The surface this antibody Fv covered was mostly helical, a mix of hydrophobic side chains, glutamines and acidic residues on UPF0342 protein lwe2240 from Listeria welshimeri serovar 6b. All structures and binding outcomes here were computed predictions, not measurements.

Target: MAVNIYDLAHDLDKGIRETPEFLSLQDAYREVNENADAKAKFERFRDVQVTIQEKQMTGQEIDDETVNVAQEVAQEVQENELIVKLMEKEQAMSTIINDLNRIIMTPLQDLYNVSND

Starting design: VH: QVQLVQSGAEVKKPGASVKVSCKASGYTFTEYGIHWVRQAPGQGLEWVGWIMIIYGKTFYAQKFRGRVTMTRDTSISTAYMELSRLRSDDTAVYYCARAAMSRLGPSLEYWGRGTLVTVSS VL: QAVLTQPPSVSGAPGQRVTISCTGSSSKISKGSFIHWYQQLPGTAPKLLIYGNIFRASGVPDRFSGSKSGTSASLAITGLQAEDEADYYCQSYDLRENEVVFGGGTQLTVL

In silico complex, binder last:
Amino acid sequence: MAVNIYDLAHDLDKGIRETPEFLSLQDAYREVNENADAKAKFERFRDVQVTIQEKQMTGQEIDDETVNVAQEVAQEVQENELIVKLMEKEQAMSTIINDLNRIIMTPLQDLYNVSND
Amino acid sequence: QVQLVQSGAEVKKPGASVKVSCKASGYTFTEYGIHWVRQAPGQGLEWVGWIMIIYGKTFYAQKFRGRVTMTRDTSISTAYMELSRLRSDDTAVYYCARAAMSRLGPSLEYWGRGTLVTVSS
Amino acid sequence: QAVLTQPPSVSGAPGQRVTISCTGSSSKISKGSFIHWYQQLPGTAPKLLIYGNIFRASGVPDRFSGSKSGTSASLAITGLQAEDEADYYCQSYDLRENEVVFGGGTQLTVL
């Protein structure tokens, strides 16, 4: 049987889009983006987290201003019901995506089966 | 099914070193950090440090800097914690735990069963 | 040494509600902090119960809830059951020091 792995990958894409988790995430994301205040706060929260991750990876210290901004933004997103809902749905979807990534990696993990002993 | 399987109990003398292993399965090892947390008998949880698996970058609690080394071997999905110059108050169960890389800060979602390290003369 | 303060113990009768507080200095718990809660049954590893102040981990019953007001976080357990008898820990993240911070733990006794 000839298998086109990219056809299977597109079937997976379609499947993900039909999950309750994705549909809920899509709705939550739309509600945030349709509210200018929520959208601005969420985008700033995301940008600050990228900055922090880059500093952690490169060993840079996180200065007082960055800490204060991160805490302020984190407080703002926690007070916004639309953003809180979005974050909950993001966590649910992230679990599914990580499970799928694990499954995709099993052929290579099986091939190098020195780690399972 | 996420599993973190830790190496067996160790008995050490003061001044020795111990290296505890934590073998991960059921997820993509490089996509998560591994934290080490210890618990002395009858005591609470004490964070030791963490390793960002994908880059091998480590962060240690100030108390343990200079005595702890955290490493990983991505080819066998295993994280390690080595603690040197052991003292009797290092006697504890040492846990490895997987943290999500999430917007909500590190939460320790899955834990190993722990490795008892006993330091006695 | 605990950096987050929890009561050493709390108790309640079956069916009742108990709460466990978690406080600390502003460097360890701020209005913007995300607080996580763990349950540790005797002889077992800790289990994530609540994350991000209010979100229940998978499989955690809705009688467990988290909340946060300013710099004070709280875990509430309603409909208390015998199997809830355990140690409970709160946890935050010190962004400046890049350190995970645990509370001292609370022993819950079900009478």
């Amino acid at each position: 049987m000839a298998v086109n792995i990219y056809d299977l990958a597109h079937d997976l894409d379609k499947g993900i889009r039909e999950t309750p988790e994705f549909l809920s995430l899509q709705d939550a994301y739309r509600e945030v983006n349709e509210n200018a205040d929520a959208k601005a706060k969420f985008e700033r929260f995301r940008d600050v987290q990228v900055t922090i991750q880059e500093k952690q990876m490169t060993g840079q210290e996180i200065d007082d201003e960055t800490v204060n901004v991160a805490q302020e933004v984190a407080q703002e997103v926690q007070e916004n019901e639309l953003i809180v809902k979005l974050m909950e749905k993001e966590q649910a979807m992230s679990t599914i995506i990580n499970d799928l990534n694990r499954i995709i990696m099993t052929p290579l993990q099986d091939l190098y089966n020195v780690s399972n002993d | 099914q996420v599993q973190l399987v830790q190496s067996g109990a160790e008995v050490k003398k003061p001044g020795a070193s111990v290296k505890v292993s934590c073998k991960a399965s059921g997820y993509t090892f490089t996509e998560y950090g591994i934290h080490w947390v210890r618990q002395a008998p009858g005591q609470g949880l004490e964070w030791v440090g963490w390793i960002m698996i994908i880059y091998g970058k480590t962060f240690y609690a100030q108390k343990f800097r200079g005595r702890v080394t955290m490493t990983r071997d991505t080819s066998i999905s295993t994280a390690y914690m080595e603690l040197s110059r052991l003292r009797s108050d290092d006697t504890a169960v040492y846990y490895c735990a997987r943290a999500a890389m999430s917007r909500l800060g590190p939460s320790l979602e899955y834990w190993g069963r722990g490795t008892l390290v006993t330091v006695s003369s | 040494q605990a950096v987050l303060t929890q009561p050493p113990s709390v108790s309640g009768a079956p069916g009742q509600r108990v709460t466990i507080s978690c406080t600390g200095s502003s460097s360890k718990i701020s209005k913007g902090s995300f607080i996580h809660w763990y349950q540790q049954l005797p002889g077992t590893a800790p289990k994530l119960l609540i994350y991000g102040n209010i979100f229940r981990a998978s499989g955690v019953p809705d009688r467990f809830s988290g909340s946060k007001s300013g710099t004070s976080a709280s875990l509430a357990i309603t409909g208390l059951q015998a199997e809830d008898e355990a140690d409970y820990y709160c946890q935050s993240y010190d962004l400046r020091e890049n350190e995970v911070v645990f509370g001292g733990g609370t022993q819950l006794t079900v009478l």

Numbering is sequential along each chain. Binder residues are marked VH or VL, and unmarked residues are the target's. Each candidate was made from the incumbent, the best design so far.

The first candidate changed G to Y at VH position 26 and G to L at VL position 32, whose backbones hydrogen-bonded to R102 and Q78 respectively. Compared with the starting design, this produced looser predicted binding. The tyrosine reached Q109, but both backbone bonds vanished and the binder shifted. Either site may have needed glycine's small size or flexibility.

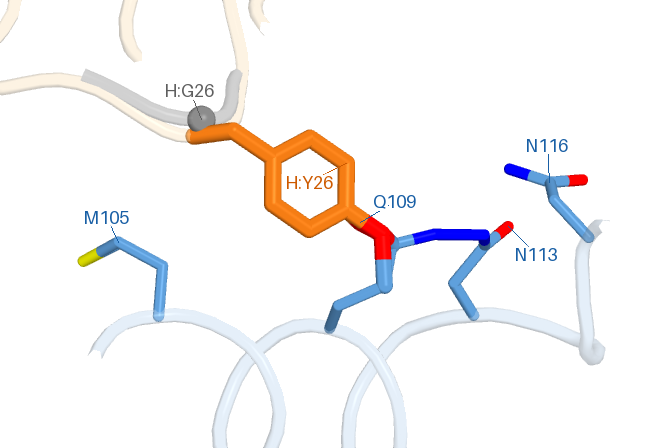
G to Y at VH position 26 near Q109, with the old binder overlaid on the new pose (old side chain gray, new orange, target blue). In every panel, a dashed line is a polar contact in that particular model; the description keeps to bonds found in a majority of the models.

Next came L to F at VH position 104, which touched M87, and L to I at VL position 95, which touched I52, I62 and V67. This binder was predicted to engage about as tightly as the incumbent. Phenylalanine kept M87, while isoleucine retained only I62, so any gain and loss may have cancelled.

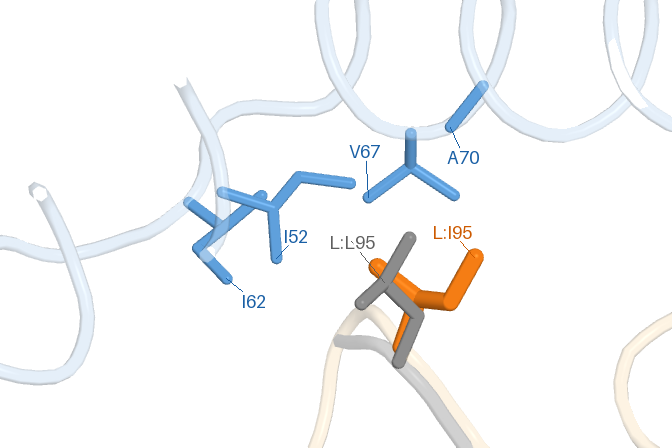
L to I at VL position 95, with I52, I62 and V67.

F to Y at VL position 34 was paired with F to R at VL position 55. The first ring lay against F45, A74 and Q78, the second against V84 and E88. With these changes, the Fv was expected to bind worse. Tyrosine kept only Q78, arginine formed a salt bridge with E88, and the binder moved. The charge pair apparently could not replace the lost hydrophobic packing.

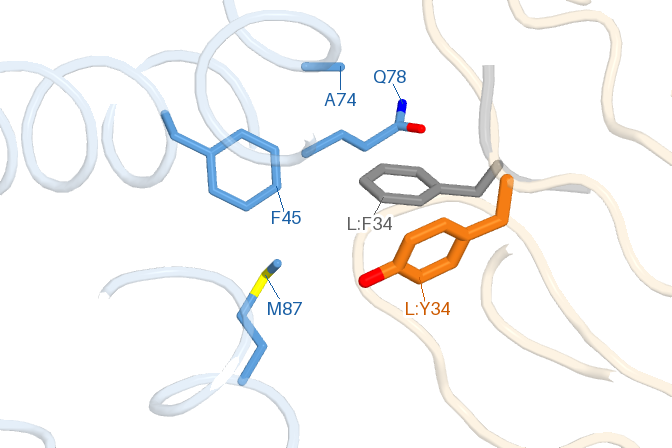
F to Y at VL position 34, with F45, A74 and Q78.

L to F at VH position 104, beside M87, returned with N to Q at VL position 98, which hydrogen-bonded to Q56. Once both were made, the modelled grip was slightly tighter, and this became the incumbent. Phenylalanine stayed on M87, while glutamine touched I62 and bonded to the Q60 backbone. Its extra reach may have helped.

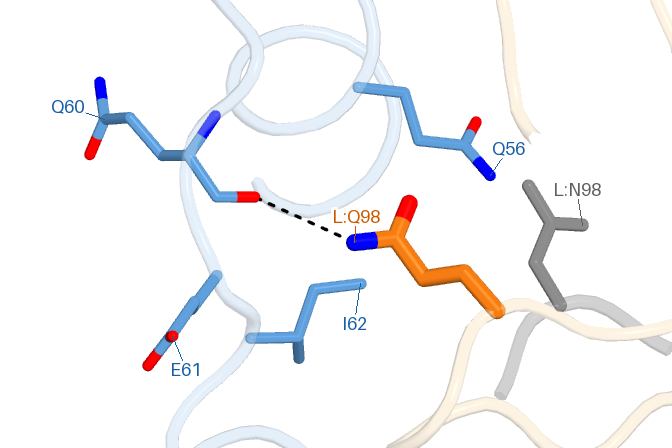
N to Q at VL position 98, with Q56, Q60 and I62.

The next candidate combined R to D at VH position 103 with three VL changes: I to R at position 54, F to D at 55 and R to Y at 96. VH R103 had touched F45 and Q49 and paired with E90. VL I54 had grazed V84 and E88, VL F55 had covered M87, E88 and Q91, and VL R96 had paired with D64. The set produced far looser predicted binding. The binder shifted, both salt bridges disappeared, and VL positions 54 and 55 made no stable contact. Aspartates probably suited the neighborhood of E88 and E90 poorly.

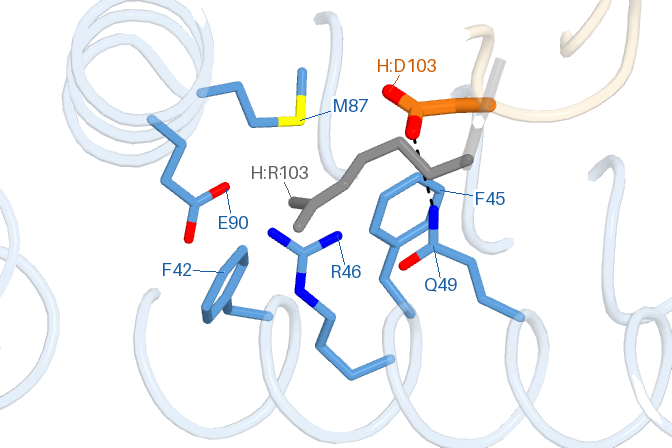
R to D at VH position 103, with F45, Q49 and E90.

R to M at VH position 103, the E90 partner, came with F to R at VL position 34, the ring on F45, A74 and Q78. This binder was predicted to engage far less tightly. In a shifted pose, methionine lay among F45, V48, Q49, I52 and A70, while the new arginine made only glancing contact. Losing the salt bridge and ring together was the likely cost.

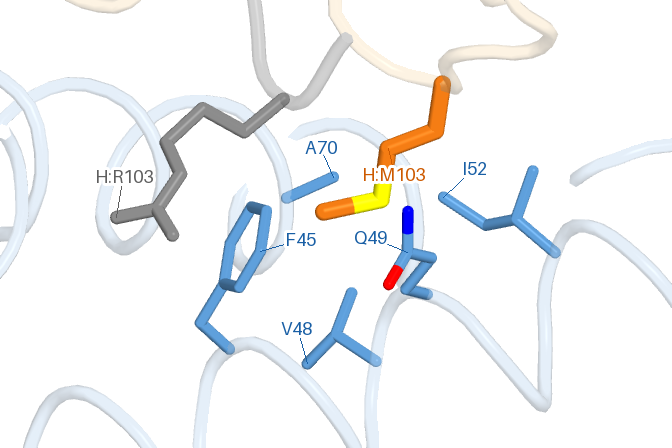
R to M at VH position 103 near F45, V48 and I52, with the old binder overlaid on the new pose.

Another candidate made G to A at VH position 33, Y to K at VH 55, R to Y at VH 103 and Y to L at VL 93. The glycine had no stable contact, and the others met M57, E90 and Q56 respectively. The prediction was that it would probably bind worse. VH Y103 hydrogen-bonded to R46 and E90, but the lysine and leucine scarcely reached M57 and Q56, which may have outweighed that.

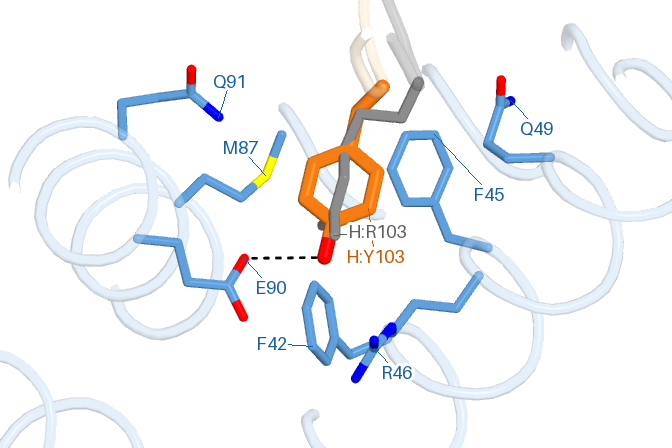
R to Y at VH position 103, with F45, R46 and E90.

R to Y at VH position 103, on F45, Q49 and E90, was then paired with D to L at VL position 94, which had no steady partner. The modelled grip about matched the incumbent's. Tyrosine lay against F42, F45, R46 and M87 and hydrogen-bonded to E90, plausibly compensating for the salt bridge. The leucine found no partner.

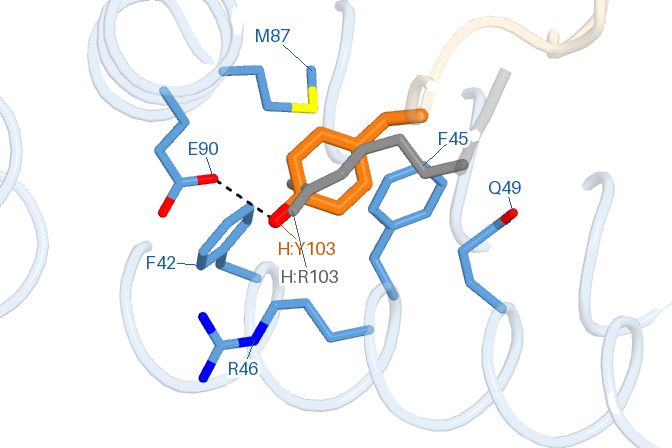
R to Y at VH position 103, with F42, M87 and E90.

The same R to Y at VH position 103 next accompanied Q to N at VL position 98, which reached Q60 and I62. This produced looser predicted binding. Tyrosine made the same contacts as in the previous candidate, but asparagine only brushed Q56, pointing to the shorter amide as the likely cost.

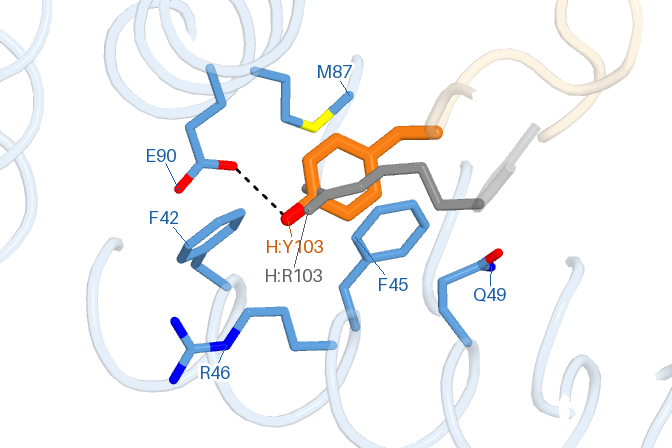
R to Y at VH position 103, with F45, Q49 and M87.

F to S at VL position 34, on F45, A74 and Q78, came with I to H at VL position 54, which skimmed V84 and E88. This binder was predicted to engage less tightly. Histidine stayed peripheral and serine hardly reached Q78, suggesting that the missing ring mattered most.

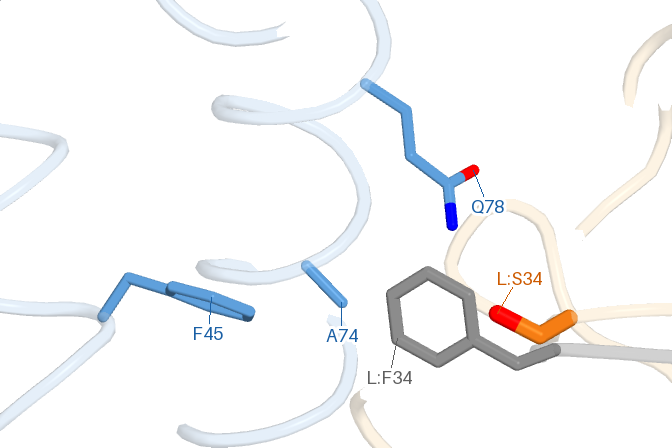
F to S at VL position 34, with F45, A74 and Q78.

Four VL changes followed: G to T at position 32, F to W at 34, F to R at 55 and L to I at 95. The old residues' partners included Q78, F45, M87 and I52 respectively. The Fv was expected to bind far worse. No reliable bound arrangement emerged, so contacts could not explain the result.

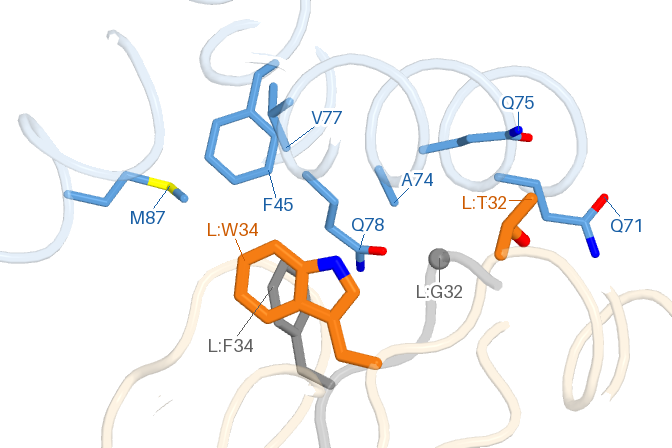
F to W at VL position 34 and G to T at VL 32, with F45 and Q78.

F to W at VL position 34, on F45, A74 and Q78, was retried with Q to N at VL position 98, on Q60 and I62. Once these were made, the predicted grip was about as tight as the incumbent's. Tryptophan added V77 and M87, perhaps offsetting asparagine's retreat from Q60 and I62.

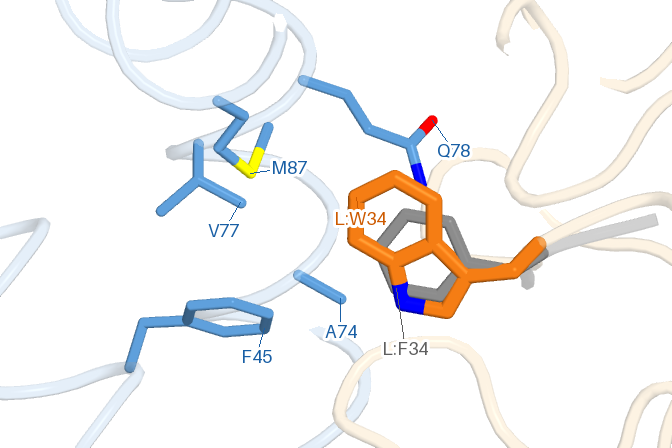
F to W at VL position 34, with F45, V77 and M87.

Next were M to V at VH position 52, Y to K at VH 55, M to L at VH 101 and Y to F at VL 93. VH M52 had touched Q56 and M57, VH Y55 had touched M57, VH M101 had no steady partner, and VL Y93 had bonded to Q56. These produced slightly tighter predicted binding and were all carried forward. Valine kept M57, but the changed sites lost contact overall. The benefit may have been indirect, as VH K57 met G59, VL I54 met E88 and the VL S33 backbone bonded to Q78.

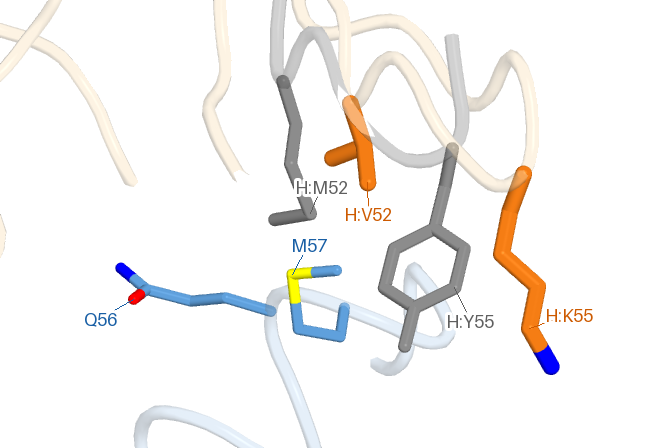
M to V at VH position 52 and Y to K at VH 55, with Q56 and M57.

V to W at VH position 52, on M57, was combined with F to N at VH position 59, on target G59. This binder was predicted to engage less tightly. Tryptophan still touched only M57 and asparagine had no stable contact, so the added bulk apparently did not repay the lost ring.

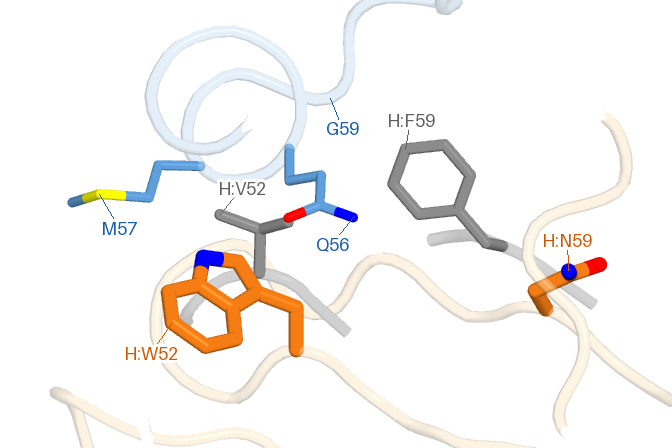
V to W at VH position 52 and F to N at VH 59, with M57 and G59.

Then came V to I at VH position 52, R to Y at VH 103, F to W at VL 34 and Q to N at VL 98, where partners included M57, E90, F45 and Q60 respectively. The Fv was expected to bind far worse. Isoleucine added Q56 and tryptophan added V77, but tyrosine missed E90, asparagine missed Q60, and VL G32 and VL S33 lost their backbone bonds to Q78. Extra packing seemingly could not replace those polar contacts.

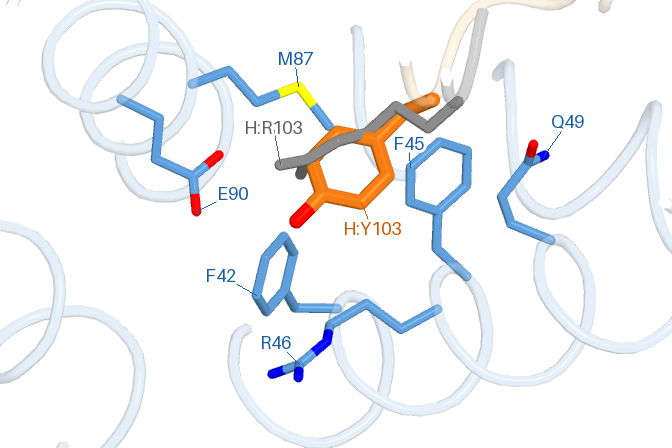
R to Y at VH position 103, with F45, Q49 and E90.

R to Y at VH position 103 also appeared with K to R at VL position 31, F to Y at VL 34 and Q to N at VL 98. The old residues met E90, Q75, A74 and Q60 respectively, among others. The modelled grip was looser than the incumbent's. VH Y103 bonded to E90 and VL R31 kept Q75, so the likelier costs were VL Y34 losing A74 and VL N98 losing Q60 and I62.

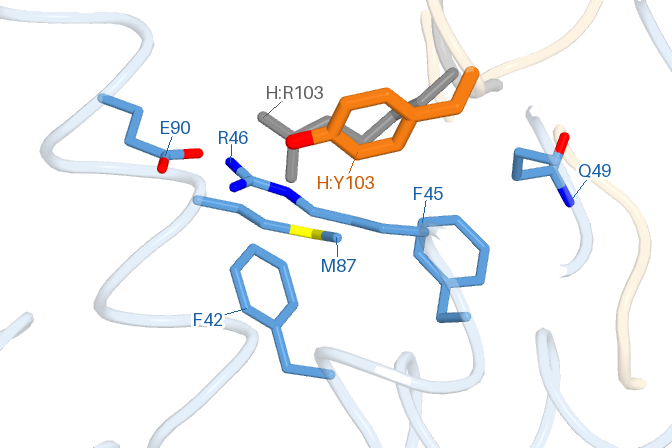
R to Y at VH position 103, with F45, M87 and E90.

Another candidate made V to N at VH position 52, K to Y at VH 55, F to W at VL 34 and F to M at VL 93. The valine had touched M57 and the lysine had grazed it, while VL F34 lay on F45, A74 and Q78 and VL F93 brushed Q56. This produced roughly equivalent predicted binding. Asparagine bonded to the M57 backbone, tyrosine met M57 and tryptophan added V77. The contacts did not explain the lack of gain.

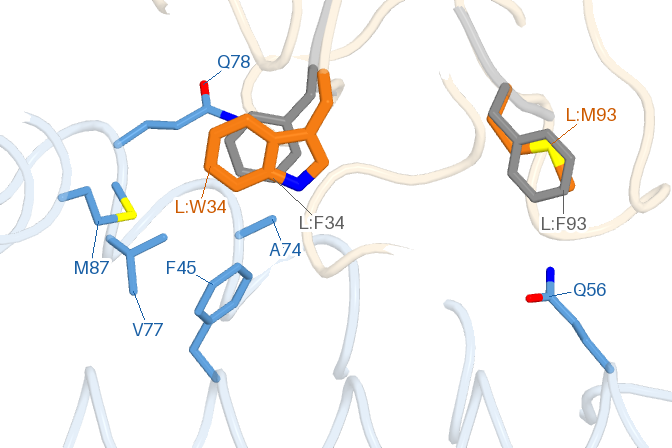
F to W at VL position 34 and F to M at VL 93, with F45, Q56 and V77.

A VL-only set made K to N at position 31, N to Y at 53, I to K at 54 and F to Y at 55. The first three had met Q75, Q78 and E88 respectively, and the ring had covered M87, E88 and Q91. This binder was predicted to engage far less tightly. It shifted, VL N31 bonded to Q71, and VL Y55 kept only E88. Q78 lost its hydrogen bonds to VL positions 32, 33 and 53, a plausible major cost.

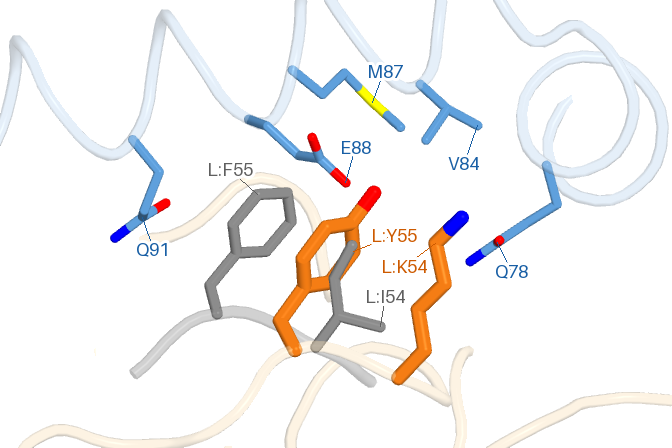
F to Y at VL position 55 and I to K at VL 54, with M87, E88 and Q91.

G to T at VH position 33, which had no stable contact, was paired with I to L at VH position 54, which grazed M57. With these changes, the Fv was expected to bind better, and it became the incumbent. Leucine settled against M57, VH L101 gained Q53 and Q56, and VL Q98 bonded to Q56. Leucine's shape may have fitted better, though threonine, still without a partner, could have adjusted the neighboring loops.

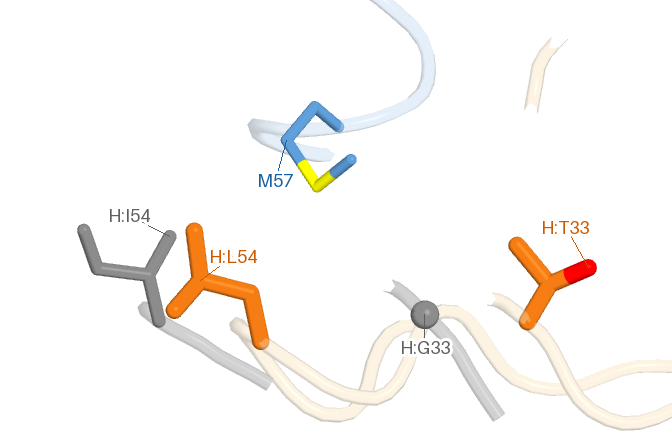
I to L at VH position 54 and G to T at VH 33, with M57.

That candidate was the best overall, with a confidently modelled interface and far better predicted binding than the start. It carried T33, V52, L54, K55, L101 and F104 in VH, and F93 and Q98 in VL.

Final design: VH: QVQLVQSGAEVKKPGASVKVSCKASGYTFTEYTIHWVRQAPGQGLEWVGWIVILKGKTFYAQKFRGRVTMTRDTSISTAYMELSRLRSDDTAVYYCARAALSRFGPSLEYWGRGTLVTVSS VL: QAVLTQPPSVSGAPGQRVTISCTGSSSKISKGSFIHWYQQLPGTAPKLLIYGNIFRASGVPDRFSGSKSGTSASLAITGLQAEDEADYYCQSFDLREQEVVFGGGTQLTVL

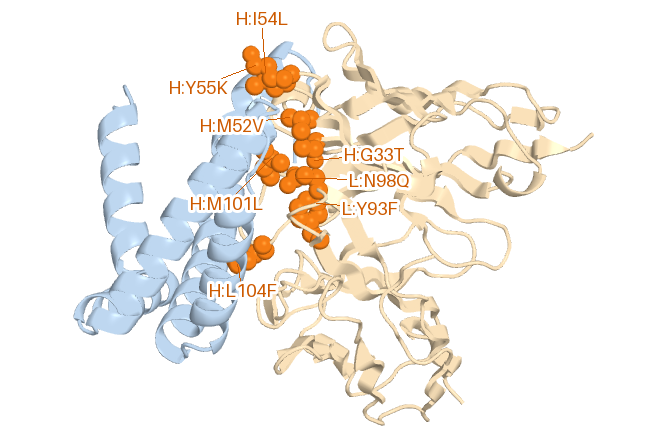
The final complex, with the target pale blue, the binder pale orange and side chains that differ from the start as orange spheres.

The predictions favored hydrophobic cover over F45, A74 and M87, supplied by phenylalanines at VL 34, VL 55 and VH 104. Tryptophan at VL 34 was tolerated in some combinations. VH 103 suited a side chain able to lie on F45 while bonding to E90, a role arginine filled and tyrosine matched in only one setting. Around Q53, Q56 and M57, the favored design used aliphatic residues at VH 52, 54 and 101, with glutamine rather than asparagine at VL 98. It also kept VL L95 on I52 and V67, and held Q78 through VL N53 and the backbones of VL G32 and VL S33.

The predictions argued against aspartates facing E88 and E90, serine, arginine or tyrosine at VL 34, replacing VL F55, and disturbing the hydrogen bonds around Q78. Since every candidate carried several changes, these preferences remain inferences about combinations.